Engineer: The target is bacterial large ribosomal subunit protein bL21: MYIVFEKDGFQYVADKGDVLKLQKIDVPEGEKIIIDKVLLLKDNDNVEIGKPYIEGVKLEAEVVEHGHDPTIIVYKYKRRKNYRRKKGHRQLYTRVKITNVLREE

The starting nanobody, numbered sequentially like the target, is: QVQLVESGGGLVQAGGSLRLSCAASGSISSIYLMGWYRQAPGKQRDFLAVIDSDGDTYYADSVKGRFTISRDNAKNTAYLQMNSLKVEDTAVYYCAAATRRGDRPFYWGQGTQVTVSS

Modelled complex:
Amino acid sequence: MYIVFEKDGFQYVADKGDVLKLQKIDVPEGEKIIIDKVLLLKDNDNVEIGKPYIEGVKLEAEVVEHGHDPTIIVYKYKRRKNYRRKKGHRQLYTRVKITNVLREE
Amino acid sequence: QVQLVESGGGLVQAGGSLRLSCAASGSISSIYLMGWYRQAPGKQRDFLAVIDSDGDTYYADSVKGRFTISRDNAKNTAYLQMNSLKVEDTAVYYCAAATRRGDRPFYWGQGTQVTVSS
């Protein structure tokens, strides 16, 4: 099974149970969000294709964590006390777990 | 880290054929999905076709039976064979790729123009 969806102008592919890194979402950890732009849904031999989005199909996801993307800066600043604070917070993200495919009947 | 480059676009008469290529380069170990979209001026970007890592293919109804997607995993390249072209197929054609599930958004090429004349 895989799902192609769009969030904040970007497209992703995931399966149910996957944890994804999305742009920052102002929702607390442990709470749920709805992803309402599903482009393609493949479940074994059944395929639904949106035009551009599949009507009546949404994803439920749970917010797992919020964080930053600082990898290269972190190594360079490990030897300087407090200096890494000034560069380590440019890219914010939210990890979500895909928990359900929701269908309107 | 990944670049997609489309090629094979151009001018073709209605009823003719074109084959588009999309070559992926950069830091790639594998590609999970590759697909094709198009956008005509003033319209939304339309889905055309997708091929997954198992080789399964899916098409929009508007091109089913006329367009065929394929891929060469050794070259990280997708192809779109377009037959029986119509004037309404005139658009910029974009390649898209997902290198892995869930980790990063899709990569997009810059597009290649296809113009079908009557």

Analyst: All structures and effects of edits here are inferred from predictions, not measured.

Engineer: Is predicted binding impaired by Y58N+A98G?

Analyst: Not at all; it's enhanced, and this variant becomes the incumbent. In CDR2, binder Y58 lies against target K42 and V47, while the smaller asparagine keeps only V47. Position 98 in CDR3 just grazes target V13 either way. Binder D52 and R101 also lose some packing, so the contacts don't explain the gain, and neither edit can take sole credit.

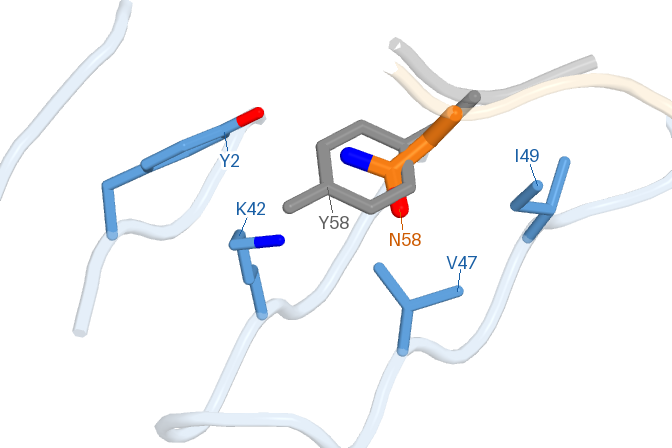
Y58N near target Y2, K42, V47 and I49, with the old side chain gray, the new one orange and target residues blue. Only one of the repeated predictions is pictured each time, with dashes for its possible hydrogen bonds; the text counts only contacts that most of the models share.

Engineer: Is the G98A+P105K variant predicted to bind more tightly than the incumbent?

Analyst: No; modelled binding is weaker. The restored alanine rests on target V13, lysine keeps proline's contacts with target F10 and Y12, and binder R104 gains bonds to target V13 and D18. Losing proline's rigidity in CDR3 may outweigh these additions, though the two edits aren't separated.

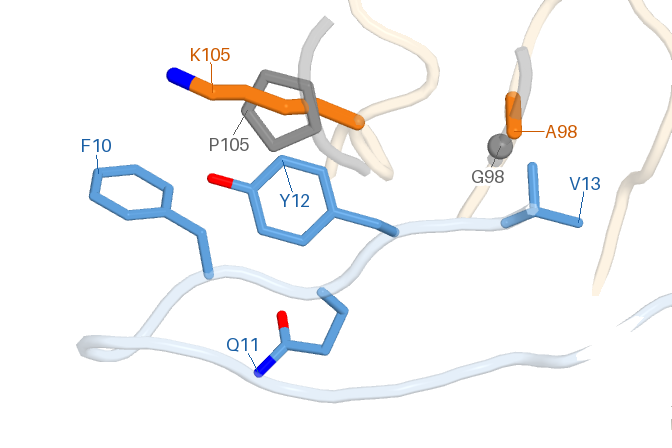
G98A+P105K beside target F10, Q11, Y12 and V13.

Engineer: Does D52S+D56L make the nanobody a weaker binder in the predictions?

Analyst: Yes, far weaker, with no reliable placement on the target. In the incumbent's CDR2, D52 brushes target Y2 and D56 forms a salt bridge with target K42. Removing both carboxylates plausibly leaves that lysine without a charged partner.

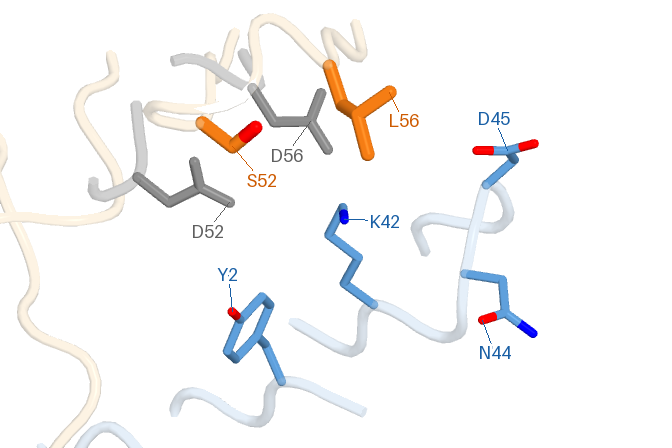
D52S+D56L with target Y2, K42, N44 and D45.

Engineer: Is modelled binding impaired by D103W+F106Y in CDR3?

Analyst: Yes, severely, and the binding arrangement becomes uncertain. Binder D103 pairs with target R95, a salt bridge tryptophan cannot make. Binder F106 nestles among target V4, Q11, Y12 and V13, where an added hydroxyl might be hard to bury. Either edit could be responsible.

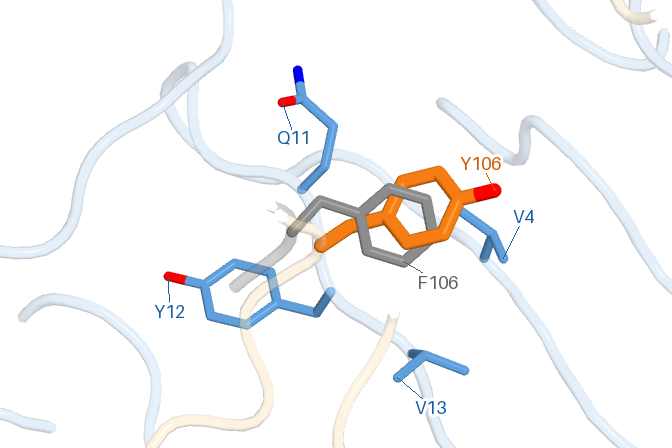
F106Y among target V4, Q11, Y12 and V13.

Engineer: Should we expect the N58D variant to bind more tightly?

Analyst: No; predicted binding is much weaker, with no dependable pose. Binder N58 sits against target V47. Aspartate is nearly the same size, so I suspect its charge, near the binder's acidic D52 and D56, or the loss of the amide's hydrogen bond donor.

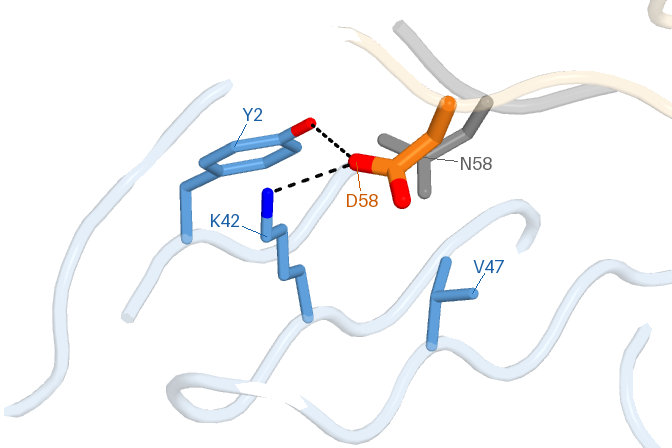
N58D next to target Y2, K42 and V47.

Engineer: Does V50W weaken predicted binding?

Analyst: Yes, greatly. Binder V50 in CDR2 only skims target Y2 and L40. Tryptophan may be too bulky for the space between them, but the variant's structure is too uncertain to show a clash.

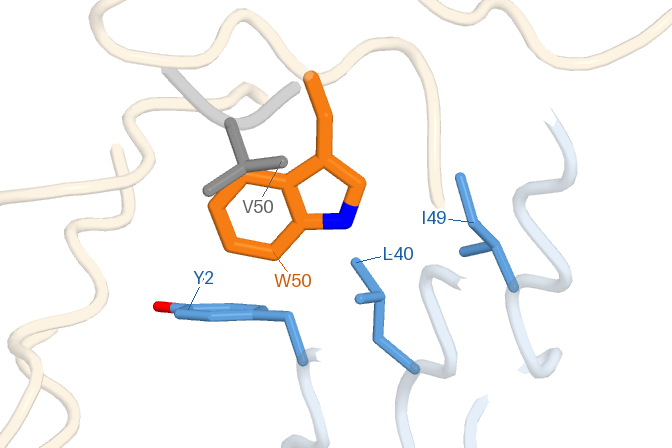
V50W with target Y2, L40 and I49.

Engineer: Is computed binding impaired by N58F+R101F?

Analyst: Yes, heavily, and no convincing complex emerges. In the incumbent, N58 contacts target V47, and R101 in CDR3 makes a salt bridge with target D18. Two phenylalanines remove that charge pair and add hydrophobic bulk where polar groups may fit better; their separate effects are unknown.

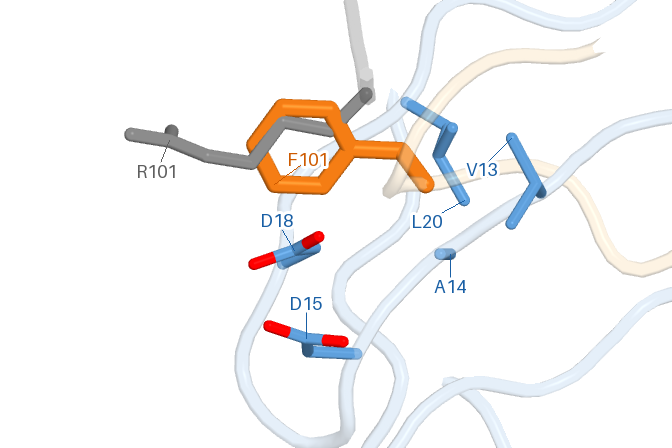
R101F, laid onto the incumbent's pose, near target V13, A14, D15, D18 and L20.

Engineer: Is the N58Y+T99D variant expected to hold the target more tightly?

Analyst: No; predicted binding is weaker. The restored tyrosine covers target K42, V47 and I49, while CDR3 position 99 trades a faint contact with target V13 for a backbone hydrogen bond to target Y2. The pose shifts: binder Y32 and L33 find new contacts, but binder D56 loses its salt bridge, and L33 and F47 leave target V13 and L40 respectively. Those losses may outweigh the gains.

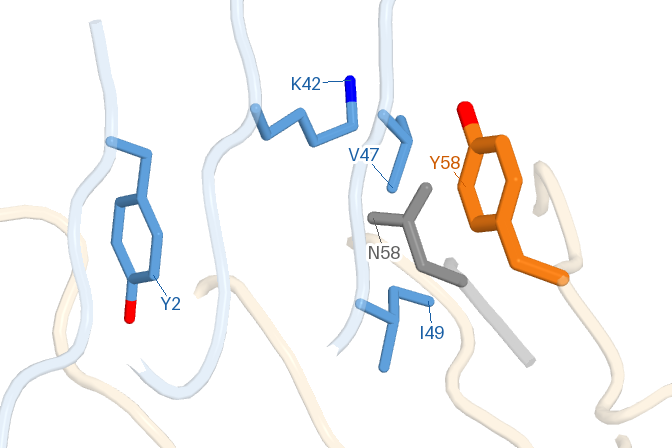
N58Y alongside target Y2, K42, V47 and I49.

Engineer: Does D52E make for a weaker predicted binder?

Analyst: Yes, a far weaker one, without a trustworthy pose. Binder D52 hardly meets target Y2, so its contacts don't explain this. Glutamate keeps the charge and adds one methylene, which suggests that length matters here.

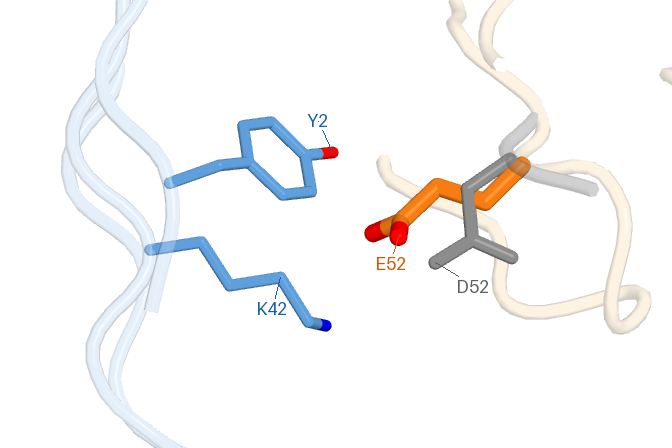
D52E, laid onto the incumbent's pose, with target Y2 and K42.

Engineer: Is predicted binding impaired by Y32F?

Analyst: No, it's enhanced, and this is the new incumbent. In CDR1, both rings lie against target Y2 and V13, so the contacts don't reveal why. Shedding the hydroxyl may make the ring easier to bury on this largely hydrophobic patch.

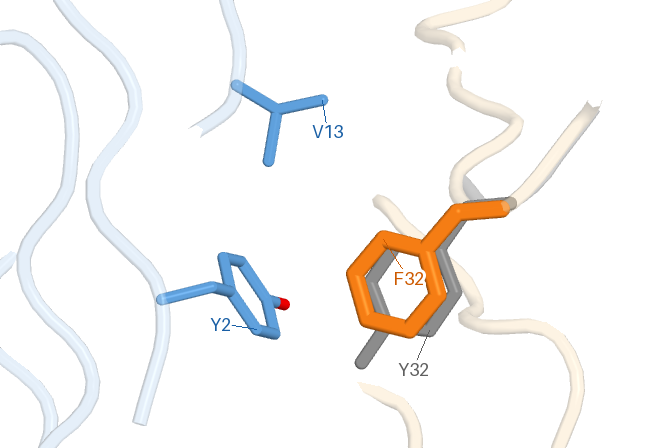
Y32F beside target Y2 and V13.

Engineer: Is the V50N variant modelled to bind more tightly than that incumbent?

Analyst: Yes, predicted binding is tighter, and the edit is carried forward. Where valine only skims target Y2 and L40, asparagine hydrogen bonds to Y2. Binder N58 also gains packing and a hydrogen bond with target K42. A small amide seems to complete a polar network around those target side chains.

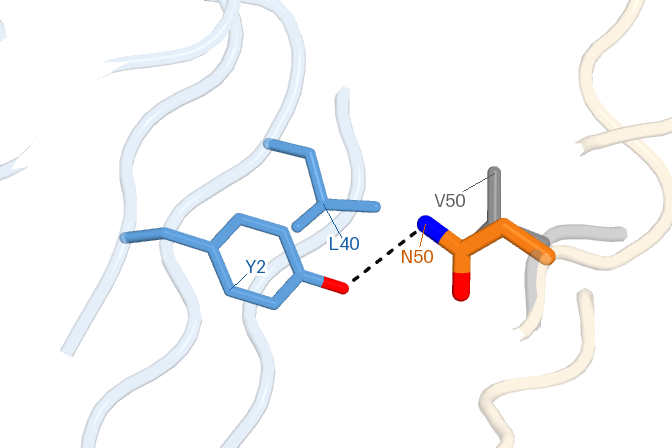
V50N near target Y2 and L40.

Engineer: Does L33V+G98E weaken modelled binding?

Analyst: Yes, drastically; the nanobody can't be placed with confidence. Binder L33 in CDR1 rests on target Y2 and V13, which the shorter valine may not reach. Glutamate adds bulk and charge where binder G98 grazes the nonpolar target V13. Either could do the damage.

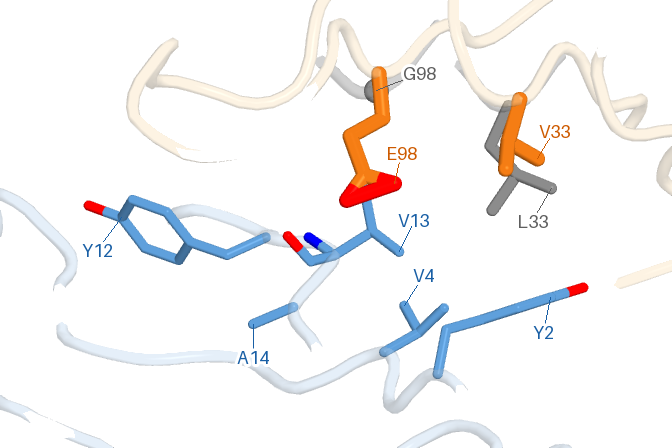
L33V+G98E, laid onto the incumbent's pose, with target Y2, V4, Y12, V13 and A14.

Engineer: Is expected binding impaired by N50P?

Analyst: Yes, it's impaired. Proline contacts target L40 but gives up the hydrogen bond to target Y2, and binder N58 loses its bonds to target Y2 and K42. That supports the idea that the two asparagines work together.

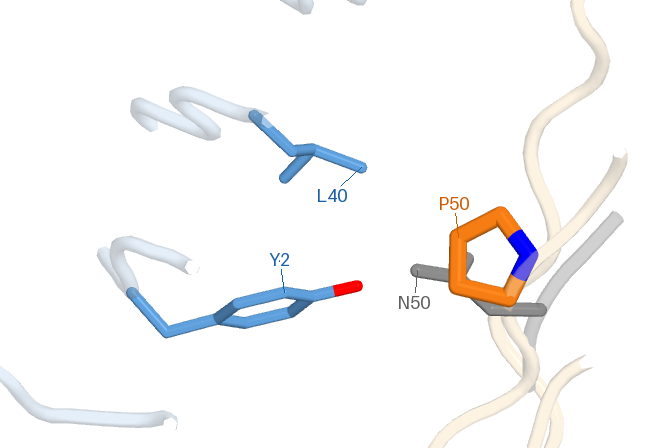
N50P near target Y2 and L40.

Engineer: Does the P105L variant bind more tightly in the predictions?

Analyst: No; computed binding is far weaker. Like proline, leucine lies against target F10 and Y12, and binder R104 picks up target V13 and D18. However, binder L33 and F106 lose their packing against V13, and binder G102 loses a backbone hydrogen bond with target K21. Proline may be holding CDR3 in shape.

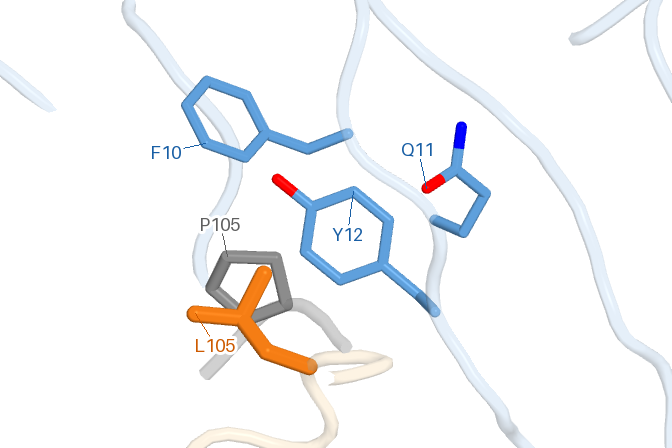
P105L with target F10, Q11 and Y12.

Engineer: Does P105T make it a weaker predicted binder?

Analyst: Yes, weaker. Threonine keeps target Y12, loses F10 and hydrogen bonds to the Q11 backbone, which may limit the damage. As with leucine, binder R104 gains contacts while binder L33 and G102 let go of target V13 and K21.

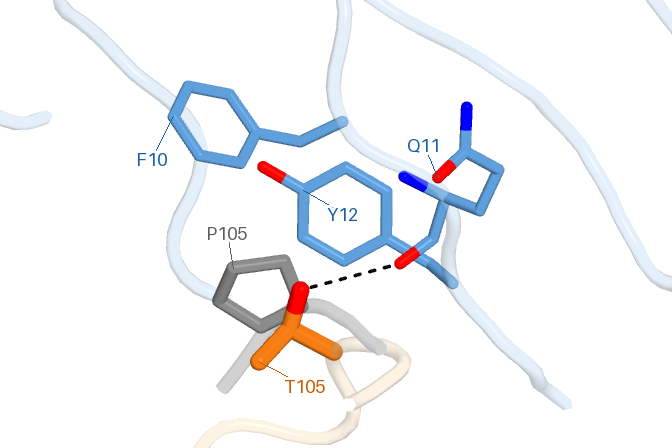
P105T with target F10, Q11 and Y12.

Engineer: Is modelled binding impaired by P105S?

Analyst: Yes, severely. Serine gives up proline's packing and only brushes target Q11, Y12 and V13. Binder F32 and L33 both come off V13, and the G102 bond to target K21 goes again. Serine appears to supply neither proline's rigidity nor its nonpolar surface.

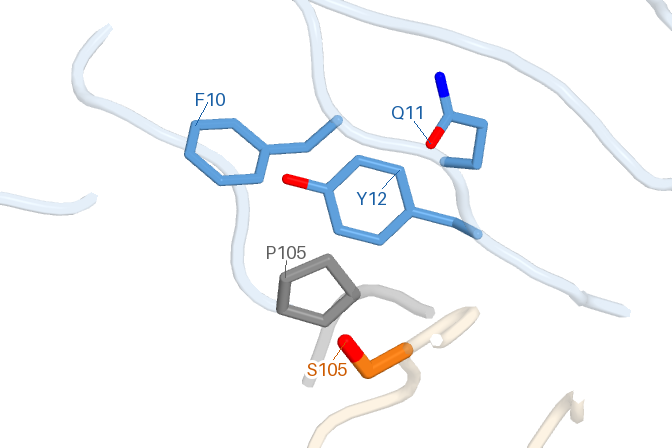
P105S with target F10, Q11 and Y12.

Engineer: Is the F32S variant predicted to bind more tightly?

Analyst: No; expected binding is much weaker, and no credible pose remains. Binder F32 covers target Y2 and V13, and a small polar side chain probably leaves that patch exposed.

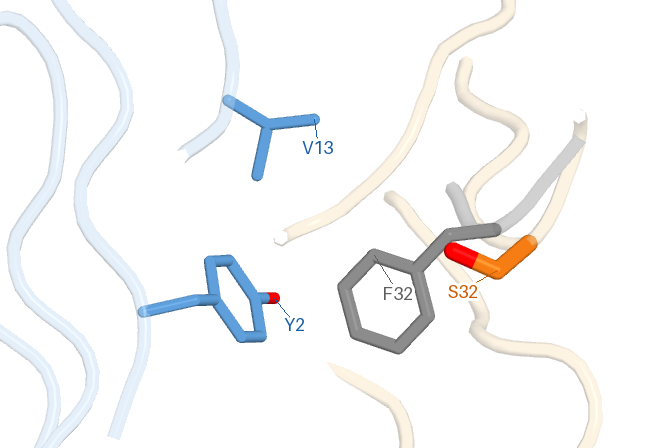
F32S, laid onto the incumbent's pose, beside target Y2 and V13.

Engineer: Which design is best overall?

Analyst: The one carrying Y32F+V50N+Y58N+A98G, with a confidently modelled interface and far better predicted binding than the start: QVQLVESGGGLVQAGGSLRLSCAASGSISSIFLMGWYRQAPGKQRDFLANIDSDGDTNYADSVKGRFTISRDNAKNTAYLQMNSLKVEDTAVYYCAAGTRRGDRPFYWGQGTQVTVSS

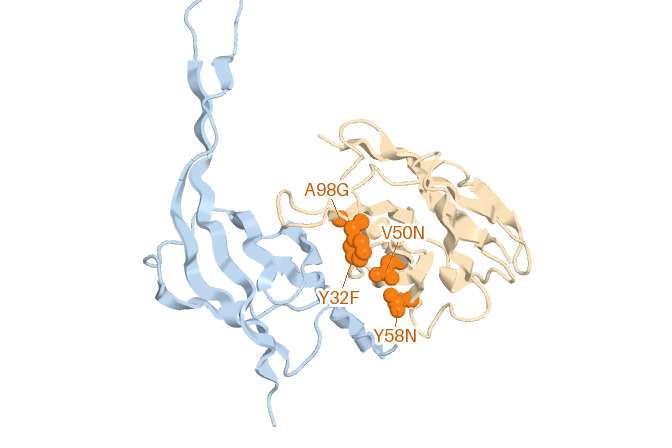
The whole final complex, with the target pale blue, the binder pale orange and side chains that differ from the start as orange spheres.

Engineer: What does this target want from a binder?

Analyst: The predictions favor hydrophobic cover for its strands: binder F32 and L33 on target Y2 and V13, framework F47 on target L40 and I49, and F106 on target V4 and Q11 through V13. Target Q11 also hydrogen bonds with the F106 backbone and with binder W108. At binder position 105, against target F10 and Y12, proline outperforms every replacement tried.

Around target Y2 and K42, they favor short polar side chains on the binder: amides at 50 and 58, aspartate at 52, and D56 for the salt bridge. Binder R100 adds another salt bridge, with target D15. Glycine stays at binder position 98, though its contribution is never isolated.

On the binder, the predictions argue against tryptophan or proline at 50, a longer acid at 52, a negative charge at 58, and giving up the aromatic ring at 32 or the proline at 105.